# Exploring a nanobody's interface with a DNA repair methyltransferase

The target was methylated-DNA--protein-cysteine methyltransferase from Campylobacteraceae.

Target sequence: MQKSYMKTPVGNLEIMADEIGIREINFTNNFINLDTKNTHIKKCIKELNEYFSGNLREFSVNLHIVATQFQRSVYEALLCIKYGKTATYGDIAKMINLPKSYRAVGNANSKNKIPIIIPCHRIVSQNSIGGYSGGIEIKKFLLDLESKFN

Starting nanobody, numbered sequentially: QVQLQESGGGLVQAGGSLRLSCAASGRIAINYAMGWFRQAPGKEREFVAAIAVIFGTTYDADSVKGRFAISRDNAKNTVYLQMNSLKPEDTAVYYCAAARNSLRVGIPEEYDYWGQGTQVTVSS

Structure prediction before any mutation:
């Protein structure tokens, strides 16, 4: 397990990867200037820099997610929400053909280990922006960024 | 921009096997799905199989279930269709395609990128 840090408009990110792909992205106050040899981390940093500059709509970096079958279906559906668009938990539940599962969808969304790339920030409540694991200010920033460059 | 090139088509006897390849150039995003469709003369393009990029989830049409298997080699950016127990009814032009999401993999209108096609002919 290797890690590196990057500075972004939403603060510092800790990026963790193995030889297969990115394992975690964490919001952090820490920063260590690490030179990494991990090619997944290098590509992740490059794509995140492009994303925050408004120059990237879709990520291609390899991910290594350990998840249940239900969690995987939720994350696949999240990836179907286009850049600059949002969906409700109910919308995701319909997309995975389990329309009564909206509470479980919310739980899977909250357990997303790779925010931004798996776009859990694009799920909103019916009447509000809703919560976010990195805090509501980061969620608002990401949604505003995507709206501006959409 | 994605470009797709099929290979591996040809003539095969009924009951035989064939492996199609689809080489992708360009950037394949994690939200994409890659799939195979086929079209026999005078018929509409028919879904065969698809694979979602992020987790490798596979989807098969009922007509080929148990006989065909889709797989993907991430390192080579290549998708394969292993076709076993071939029947004369499998005769068609086979097209590789890529969609920018994995929501409705059986719907050809959801696919943004298409290959030129490769002919598969199954003789009796």
């Amino acid at each position: 397990m290797q890690k590196s840090y990057m500075k972004t408009p939403v603060g510092n990110l800790e990026i963790m990867a193995d030889e297969i792909g990115i394992r975690e992205i964490n919001f952090t106050n820490n920063f260590i200037n690490l030179d990494t040899k991990n090619t997944h981390i290098k590509k992740c940093i490059k794509e995140l820099n492009e994303y925050f500059s408004g120059n990237l709509r879709e990520f291609s970096v390899n991910l290594h997610i350990v998840a249940t079958q239900f969690q995987r279906s939720v994350y696949e559906a999240l990836l179907c929400i286009k850049y600059g668009k949002t969906a409700t938990y109910g919308d995701i539940a319909k997309m995975i053909n389990l329309p009564k599962s909206y509470r479980a969808v919310g739980n899977a969304n909250s357990k997303n280990k790779i925010p931004i790339i798996i776009p859990c920030h694009r799920i909103v409540s019916q009447n509000s922006i809703g919560g976010y694991s990195g805090g509501i200010e980061i969620k608002k920033f990401l949604l505003d960024l995507e709206s501006k460059f959409n | 921009q994605v470009q797709l090139q099929e290979s591996g088509g040809g003539l095969v006897q009924a009951g035989g096997s064939l492996r199609l390849s689809c080489a992708a150039s360009g950037r394949i995003a994690i939200n994409y799905a890659m799939g195979w469709f086929r079209q026999a003369p005078g018929k509409e393009r028919e879904f065969v199989a698809a694979i979602a990029v992020i987790f490798g989830t596979t989807y098969d049409a009922d007509s080929v279930k148990g006989r065909f298997a889709i797989s993907r080699d991430n390192a080579k950016n290549t998708v394969y269709l292993q076709m076993n127990s071939l029947k004369p009814e499998d005769t068609a032009v086979y097209y590789c395609a890529a969609a920018r999401n994995s929501l409705r993999v059986g719907i050809p209108e959801e696919y943004d990128y298409w290959g030129q096609g490769t002919q598969v002919t199954v003789s009796s």

All structures and binding outcomes here were computed predictions rather than measurements.

## Round 1: Ala29→His/Arg100→Lys

The binder's Ala29, in CDR1, rested against target Glu58, which Arg100 in CDR3 only grazed. When Ala29→His/Arg100→Lys was introduced, predicted binding was greatly weakened, so the starting nanobody remained the working design. No reliable complex emerged. Lysine kept the positive charge, suggesting that histidine's bulk or the loss of arginine's shape mattered.

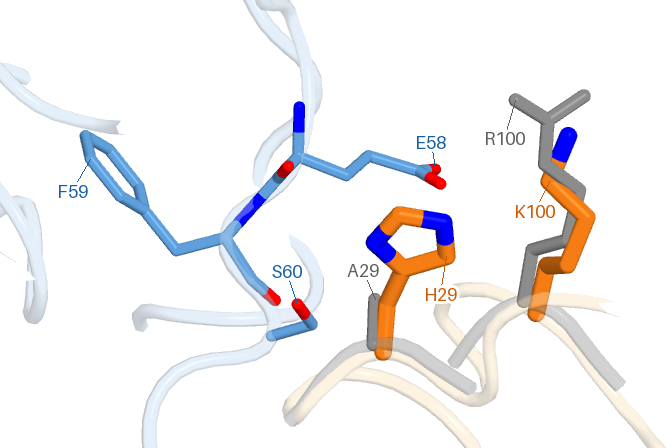
Ala29→His/Arg100→Lys, with old side chains in gray, new ones in orange, and target Glu58, Phe59 and Ser60 in blue. Dashes in these pictures mark polar contacts in a single prediction; a bond that most other predictions lack is treated as absent in the text.

## Round 2: Phe55→Trp/Arg100→Phe

Phe55 in the binder's CDR2 lay against target Ile65 and the helical residues Arg72, Tyr75 and Glu76, while Arg100 skimmed target Glu58. The binder was modified through Phe55→Trp/Arg100→Phe, and its predicted affinity fell steeply. Its placement was uncertain, and both replacements were dropped. Tryptophan may have been too large, although a positive charge was also lost.

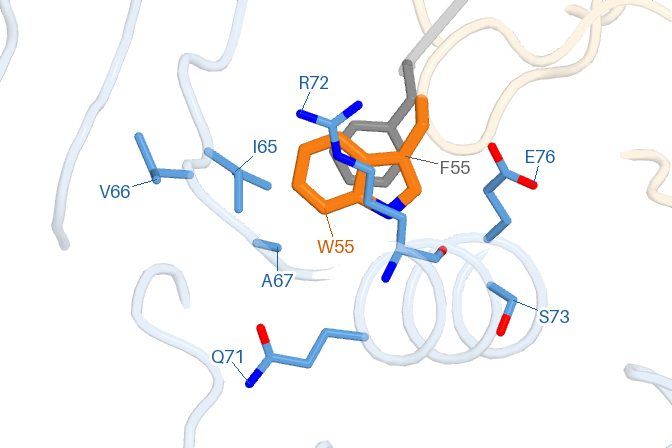
Phe55→Trp overlaid on the earlier pose, near target Ile65, Arg72 and Glu76.

## Round 3: Ile30→Asn/Arg100→Ser

Binder Ile30, replaced alongside the peripheral Arg100, touched target Phe59, Ser60, Leu63 and Leu79 and shared a backbone hydrogen bond with Phe59. Carrying Ile30→Asn/Arg100→Ser, the binder formed a far weaker predicted interaction than the working design, which was retained. No dependable contacts could be read, but polar asparagine plausibly suited this mostly hydrophobic patch poorly.

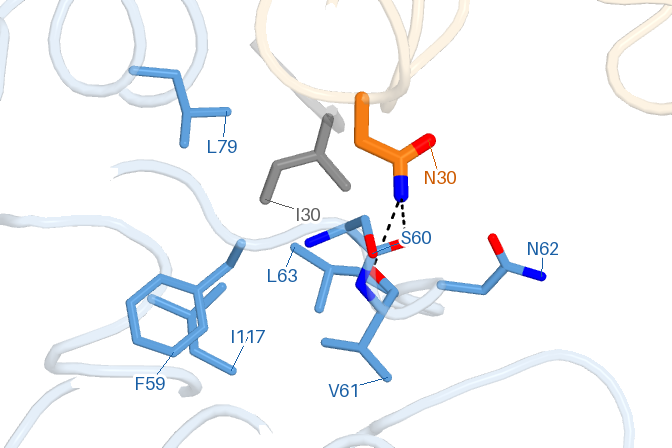
Ile30→Asn among target Phe59, Ser60, Leu63 and Leu79.

## Round 4: Ile30→Thr/Arg100→Asn

Binder Ile30 on that patch and Arg100 near target Glu58 were changed again. When Ile30→Thr/Arg100→Asn was introduced, modelled binding was much weakened, and the pair was discarded. No convincing arrangement was found. Threonine branches like isoleucine but is smaller and more polar, so it may have buried too little hydrophobic surface.

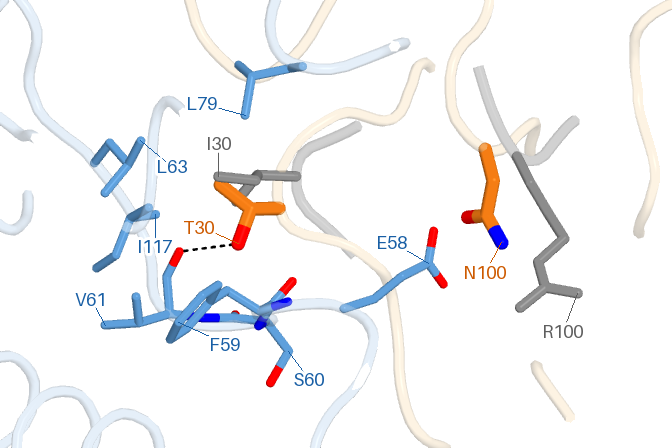
Ile30→Thr/Arg100→Asn with target Glu58, Phe59, Leu63 and Leu79.

## Round 5: Phe55→Tyr/Arg100→Glu

Both binder residues had acidic neighbours: Phe55 contacted target Glu76, and Arg100 brushed target Glu58. With the binder modified through Phe55→Tyr/Arg100→Glu, expected affinity fell sharply, and the working design stood. The binding geometry was unresolved. The new glutamate could have repelled Glu58, or tyrosine's hydroxyl could have fitted badly against the helix.

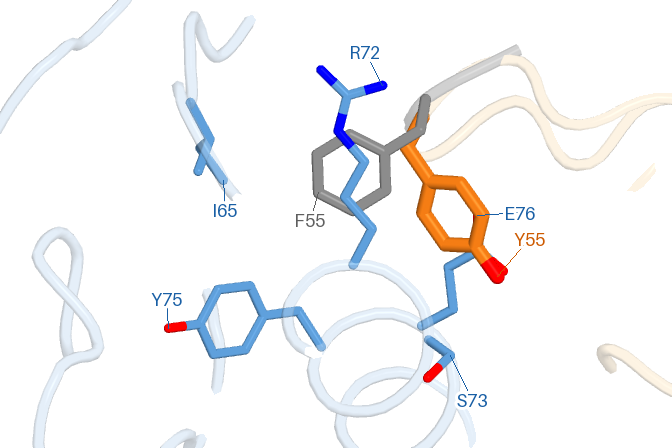
Phe55→Tyr overlaid on the earlier pose, beside target Ile65, Arg72, Tyr75 and Glu76.

## Round 6: Phe55→His/Leu103→Phe

Binder Phe55 leaned on the target helix, and Leu103 in CDR3 touched target Cys80 and Met95. Carrying Phe55→His/Leu103→Phe, the binder formed a much weaker computed interaction, and neither replacement was kept. It could not be placed reliably, even with its Arg100 intact. Histidine's polarity or phenylalanine's extra bulk may have disturbed the packing.

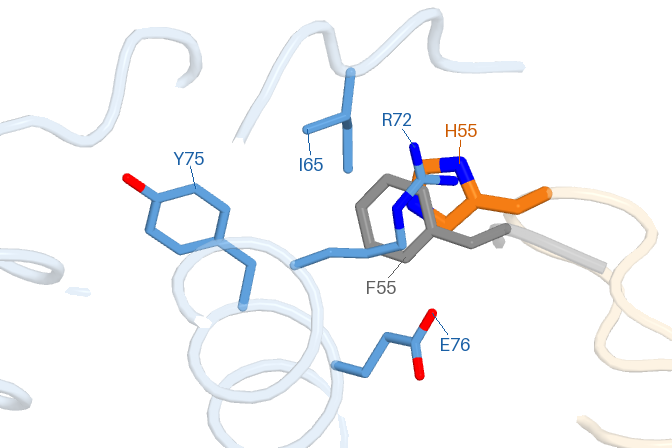
Phe55→His beside target Ile65, Arg72, Tyr75 and Glu76.

## Round 7: Asn31→Gln/Arg100→Gln

Binder Asn31 touched target Leu79 and hydrogen-bonded to Glu58, the target residue that binder Arg100 just reached. When Asn31→Gln/Arg100→Gln was introduced, predicted binding was severely weakened, and the variant was set aside. No trustworthy structure resulted. At position 31, glutamine's extra carbon might have pushed the amide past its partner.

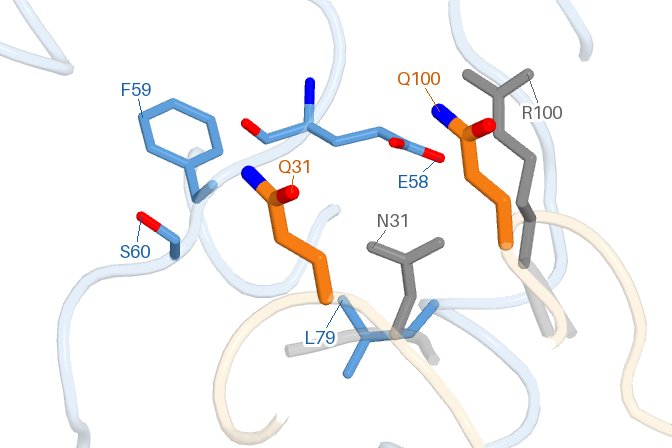
Asn31→Gln/Arg100→Gln overlaid on the earlier pose, near target Glu58 and Leu79.

## Round 8: Ala29→Met/Tyr32→Gln

Binder Ala29 and Tyr32 both sat against target Glu58, with Tyr32 also hydrogen-bonding to it. The binder was altered through Ala29→Met/Tyr32→Gln, and its modelled affinity plunged, leaving the working design unchanged. The contacts were indeterminate. Methionine may have crowded the site, or glutamine may have lacked tyrosine's reach.

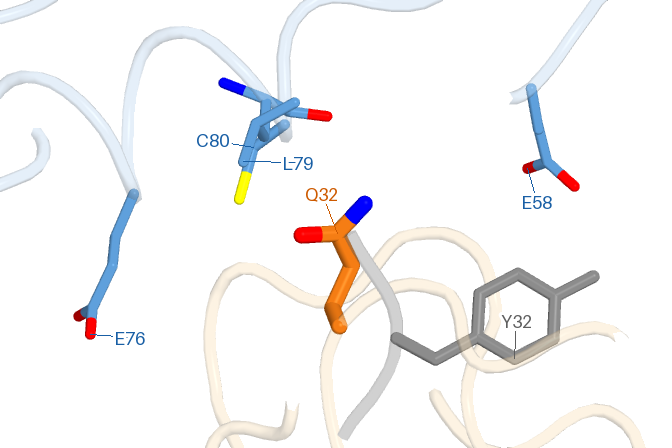
Tyr32→Gln overlaid on the earlier pose, with target Glu58, Glu76, Leu79 and Cys80.

## Round 9: Ile30→Leu/Asn101→Thr

Binder Ile30 occupied the patch around target Phe59, and Asn101 in CDR3 contacted target Cys80. Carrying Ile30→Leu/Asn101→Thr, the binder formed a stronger predicted interaction and became the working design.

Leu30 preserved isoleucine's packing partners and backbone hydrogen bond, probably because it was similarly sized and hydrophobic. Thr101 only grazed Cys80, while binder Asn31 gained packing against target Glu58. These small differences did not clearly explain the gain, and neither replacement could be credited alone.

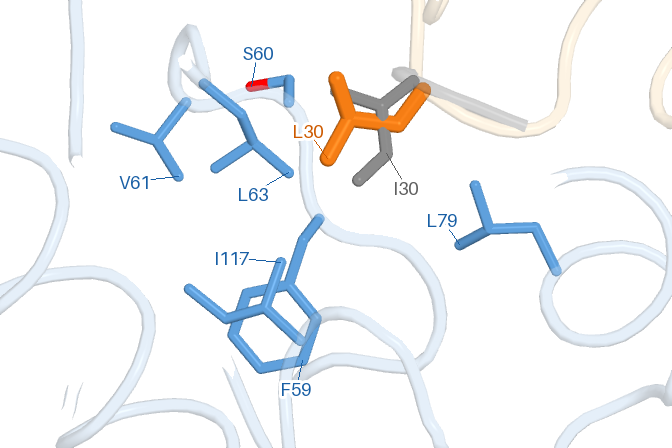
Ile30→Leu among target Phe59, Ser60, Leu63 and Leu79.

## Round 10: Leu30→Ile/Ala52→Leu

Binder Leu30 covered the hydrophobic patch, whereas Ala52 in CDR2 scarcely reached target Glu76. When Leu30→Ile/Ala52→Leu was introduced, predicted binding improved, and both replacements were carried forward alongside Thr101.

Leu52 now pressed against Glu76, and the restored Ile30 kept leucine's contacts except target Leu63. Binder Thr101 settled against target Cys80, and Leu103 reached target Glu76 and Ala77. Binder Tyr32 and Ile54 lost packing against Glu58 and Glu76, respectively. The larger side chain at 52 may have filled a gap beside the helix, though it was not tested alone.

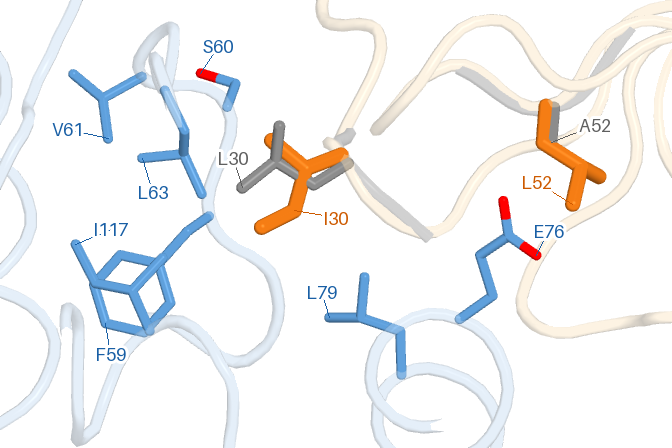
Leu30→Ile/Ala52→Leu with target Phe59, Leu63, Glu76 and Leu79.

## Round 11: Thr101→Gly/Gly106→Phe

In the binder's CDR3, Thr101 touched target Cys80, and Gly106 had no consistent target partner. The binder was modified through Thr101→Gly/Gly106→Phe, and its computed affinity rose, making this the working design.

Gly101 only brushed target Leu79, Cys80 and Lys82, but binder Arg100 gained a backbone hydrogen bond to Lys82, and Ile30 regained target Leu63. Glycine's flexibility may have let the loop settle better. Phe106 made no lasting contact with the target, so any contribution from it went unexplained.

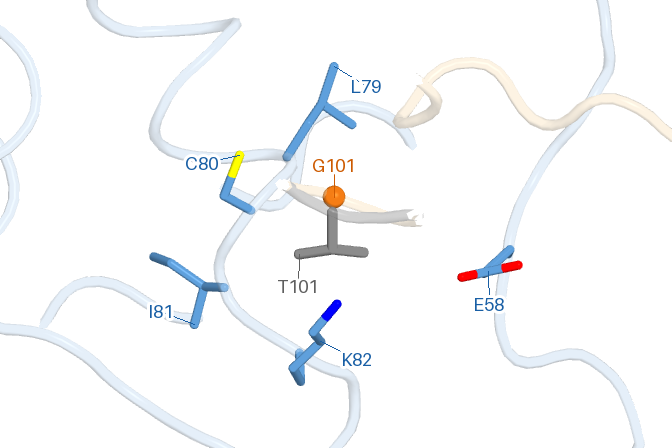
Thr101→Gly near target Leu79, Cys80 and Lys82.

## Round 12: Ala29→Tyr/Ile30→Trp

Binder Ala29 adjoined target Glu58, and Ile30 held both the hydrophobic patch and the backbone of target Phe59. Carrying Ala29→Tyr/Ile30→Trp, the binder formed a far weaker modelled interaction than the working design and was rejected.

Tyr29 spread across target Glu58, Phe59 and Ser60. Trp30 lost the Phe59 bond, instead hydrogen-bonding to the backbone of target Val61 and touching Asn62 and Leu63. Binder Arg27 lost its salt bridge to target Glu47 and its hydrogen bond to the Glu58 backbone. The bulky rings probably forced CDR1 out of register.

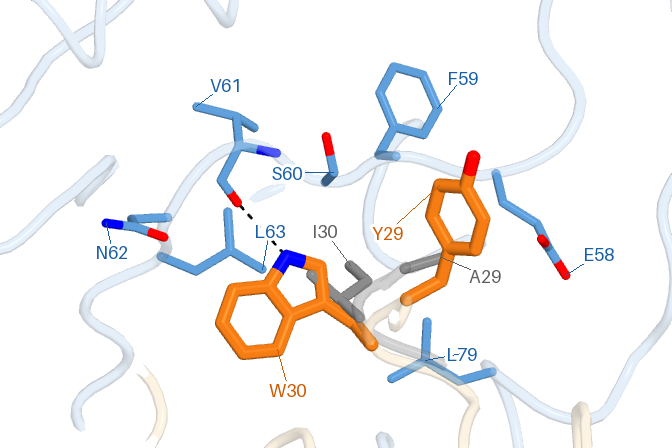
Ala29→Tyr/Ile30→Trp along target Glu58, Phe59, Val61, Asn62 and Leu63.

## Round 13: Arg27→Ile/Ile30→Trp

Binder Arg27 formed a salt bridge with target Glu47 and hydrogen bonds to Ser60 and the Glu58 backbone, while Ile30 gripped target Phe59. When Arg27→Ile/Ile30→Trp was introduced, expected binding was greatly weakened, and the pair was abandoned. No credible complex was obtained. Isoleucine could not supply arginine's polar bonds, and tryptophan may again have been oversized.

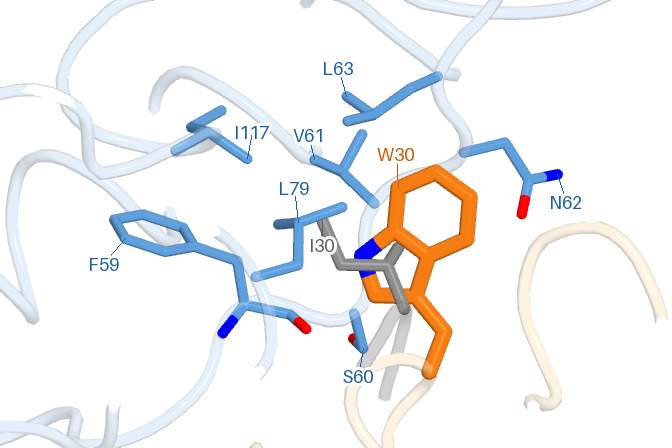
Ile30→Trp among target Phe59, Val61, Leu63 and Leu79.

## Round 14: Tyr32→Phe/Phe55→Leu

Binder Tyr32 hydrogen-bonded to target Glu58, and Phe55 nestled among target Ile65, Arg72, Tyr75 and Glu76. With the binder modified through Tyr32→Phe/Phe55→Leu, predicted affinity fell far below that of the working design, which was kept.

Lacking the hydroxyl, Phe32 lost the hydrogen bond and hardly met Glu58. Leu55 lost contact with Tyr75, although binder Ile54 picked up Ile65. Either the missing hydroxyl or the missing ring could have accounted for the drop.

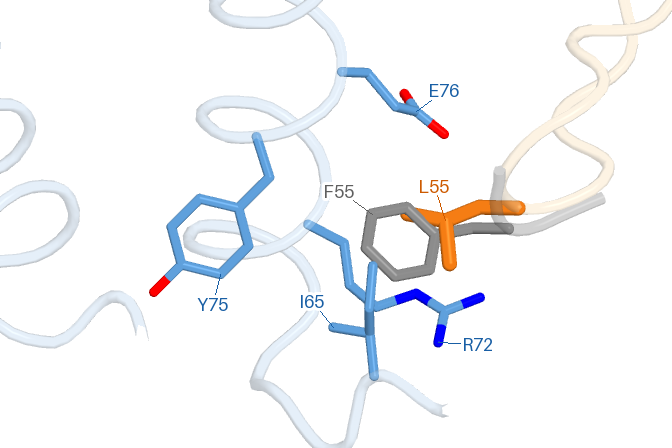
Phe55→Leu beside target Ile65, Arg72, Tyr75 and Glu76.

## Round 15: Arg27→Tyr/Thr57→Leu

Binder Arg27 linked target Glu47, Glu58 and Ser60, and Thr57 in CDR2 hydrogen-bonded to target Glu76. Carrying Arg27→Tyr/Thr57→Leu, the binder formed a much weaker predicted interaction, and neither replacement was adopted.

The nanobody shifted, leaving Tyr27 against only Ser60 and Leu57 against target Ile96. Binder Leu52 and Ile54 gained packing, but Ile30 lost its hold on target Phe59 and Ser60. The added packing apparently could not replace the polar bonds that had positioned the loops.

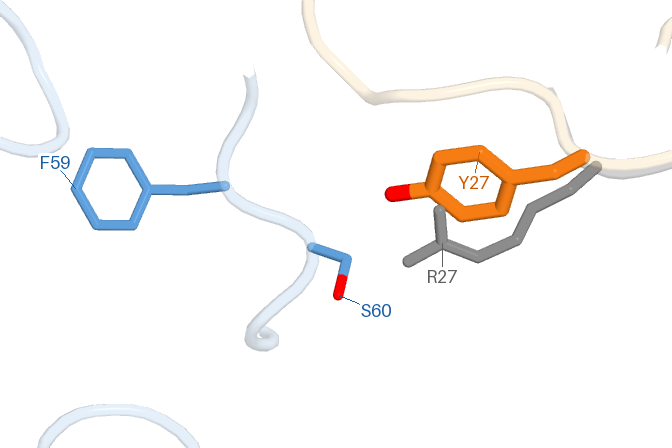
Arg27→Tyr near target Phe59 and Ser60, with the old binder overlaid on the new pose.

## The final design and its lessons

The best design came from round 11. It differed from the start by Ala52→Leu/Asn101→Gly/Gly106→Phe and had far stronger predicted binding. In its confidently modelled interface, binder Arg100 also formed a salt bridge with target Glu58.

Final sequence: QVQLQESGGGLVQAGGSLRLSCAASGRIAINYAMGWFRQAPGKEREFVAAILVIFGTTYDADSVKGRFAISRDNAKNTVYLQMNSLKPEDTAVYYCAAARGSLRVFIPEEYDYWGQGTQVTVSS

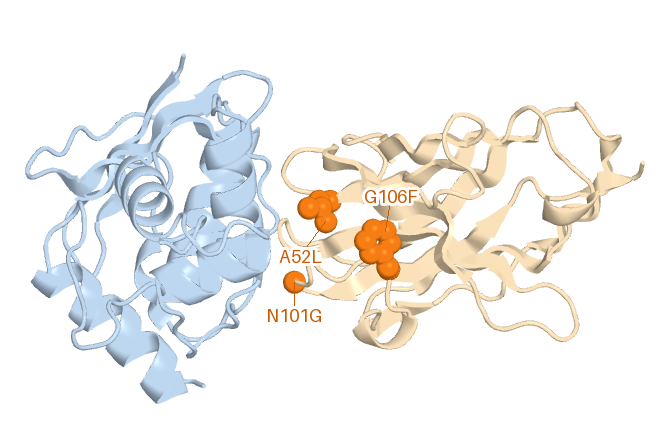
The whole final complex, with the target pale blue, the binder pale orange and side chains that differ from the start as orange spheres.

Because replacements came in pairs, preferences at single positions remained inferences. In the binder's CDR1, the predictions favored Arg27 for pairing with target Glu47, a small Ala29, and isoleucine or leucine at 30 for the patch formed by target Phe59, Leu63 and Leu79. They also favored surrounding target Glu58 with the binder's hydrogen-bond donors Asn31, Tyr32 and Arg100.

Along the target helix, they favored the binder's plain aromatic Phe55, aliphatic Leu52, Ile54 and Leu103, and a polar Thr57 facing target Glu76, with flexible glycine at binder position 101. They disfavored pairs that enlarged binder residue 29, made 30 polar or very bulky, replaced Phe55 or Arg100, or traded polar anchors for hydrophobic bulk.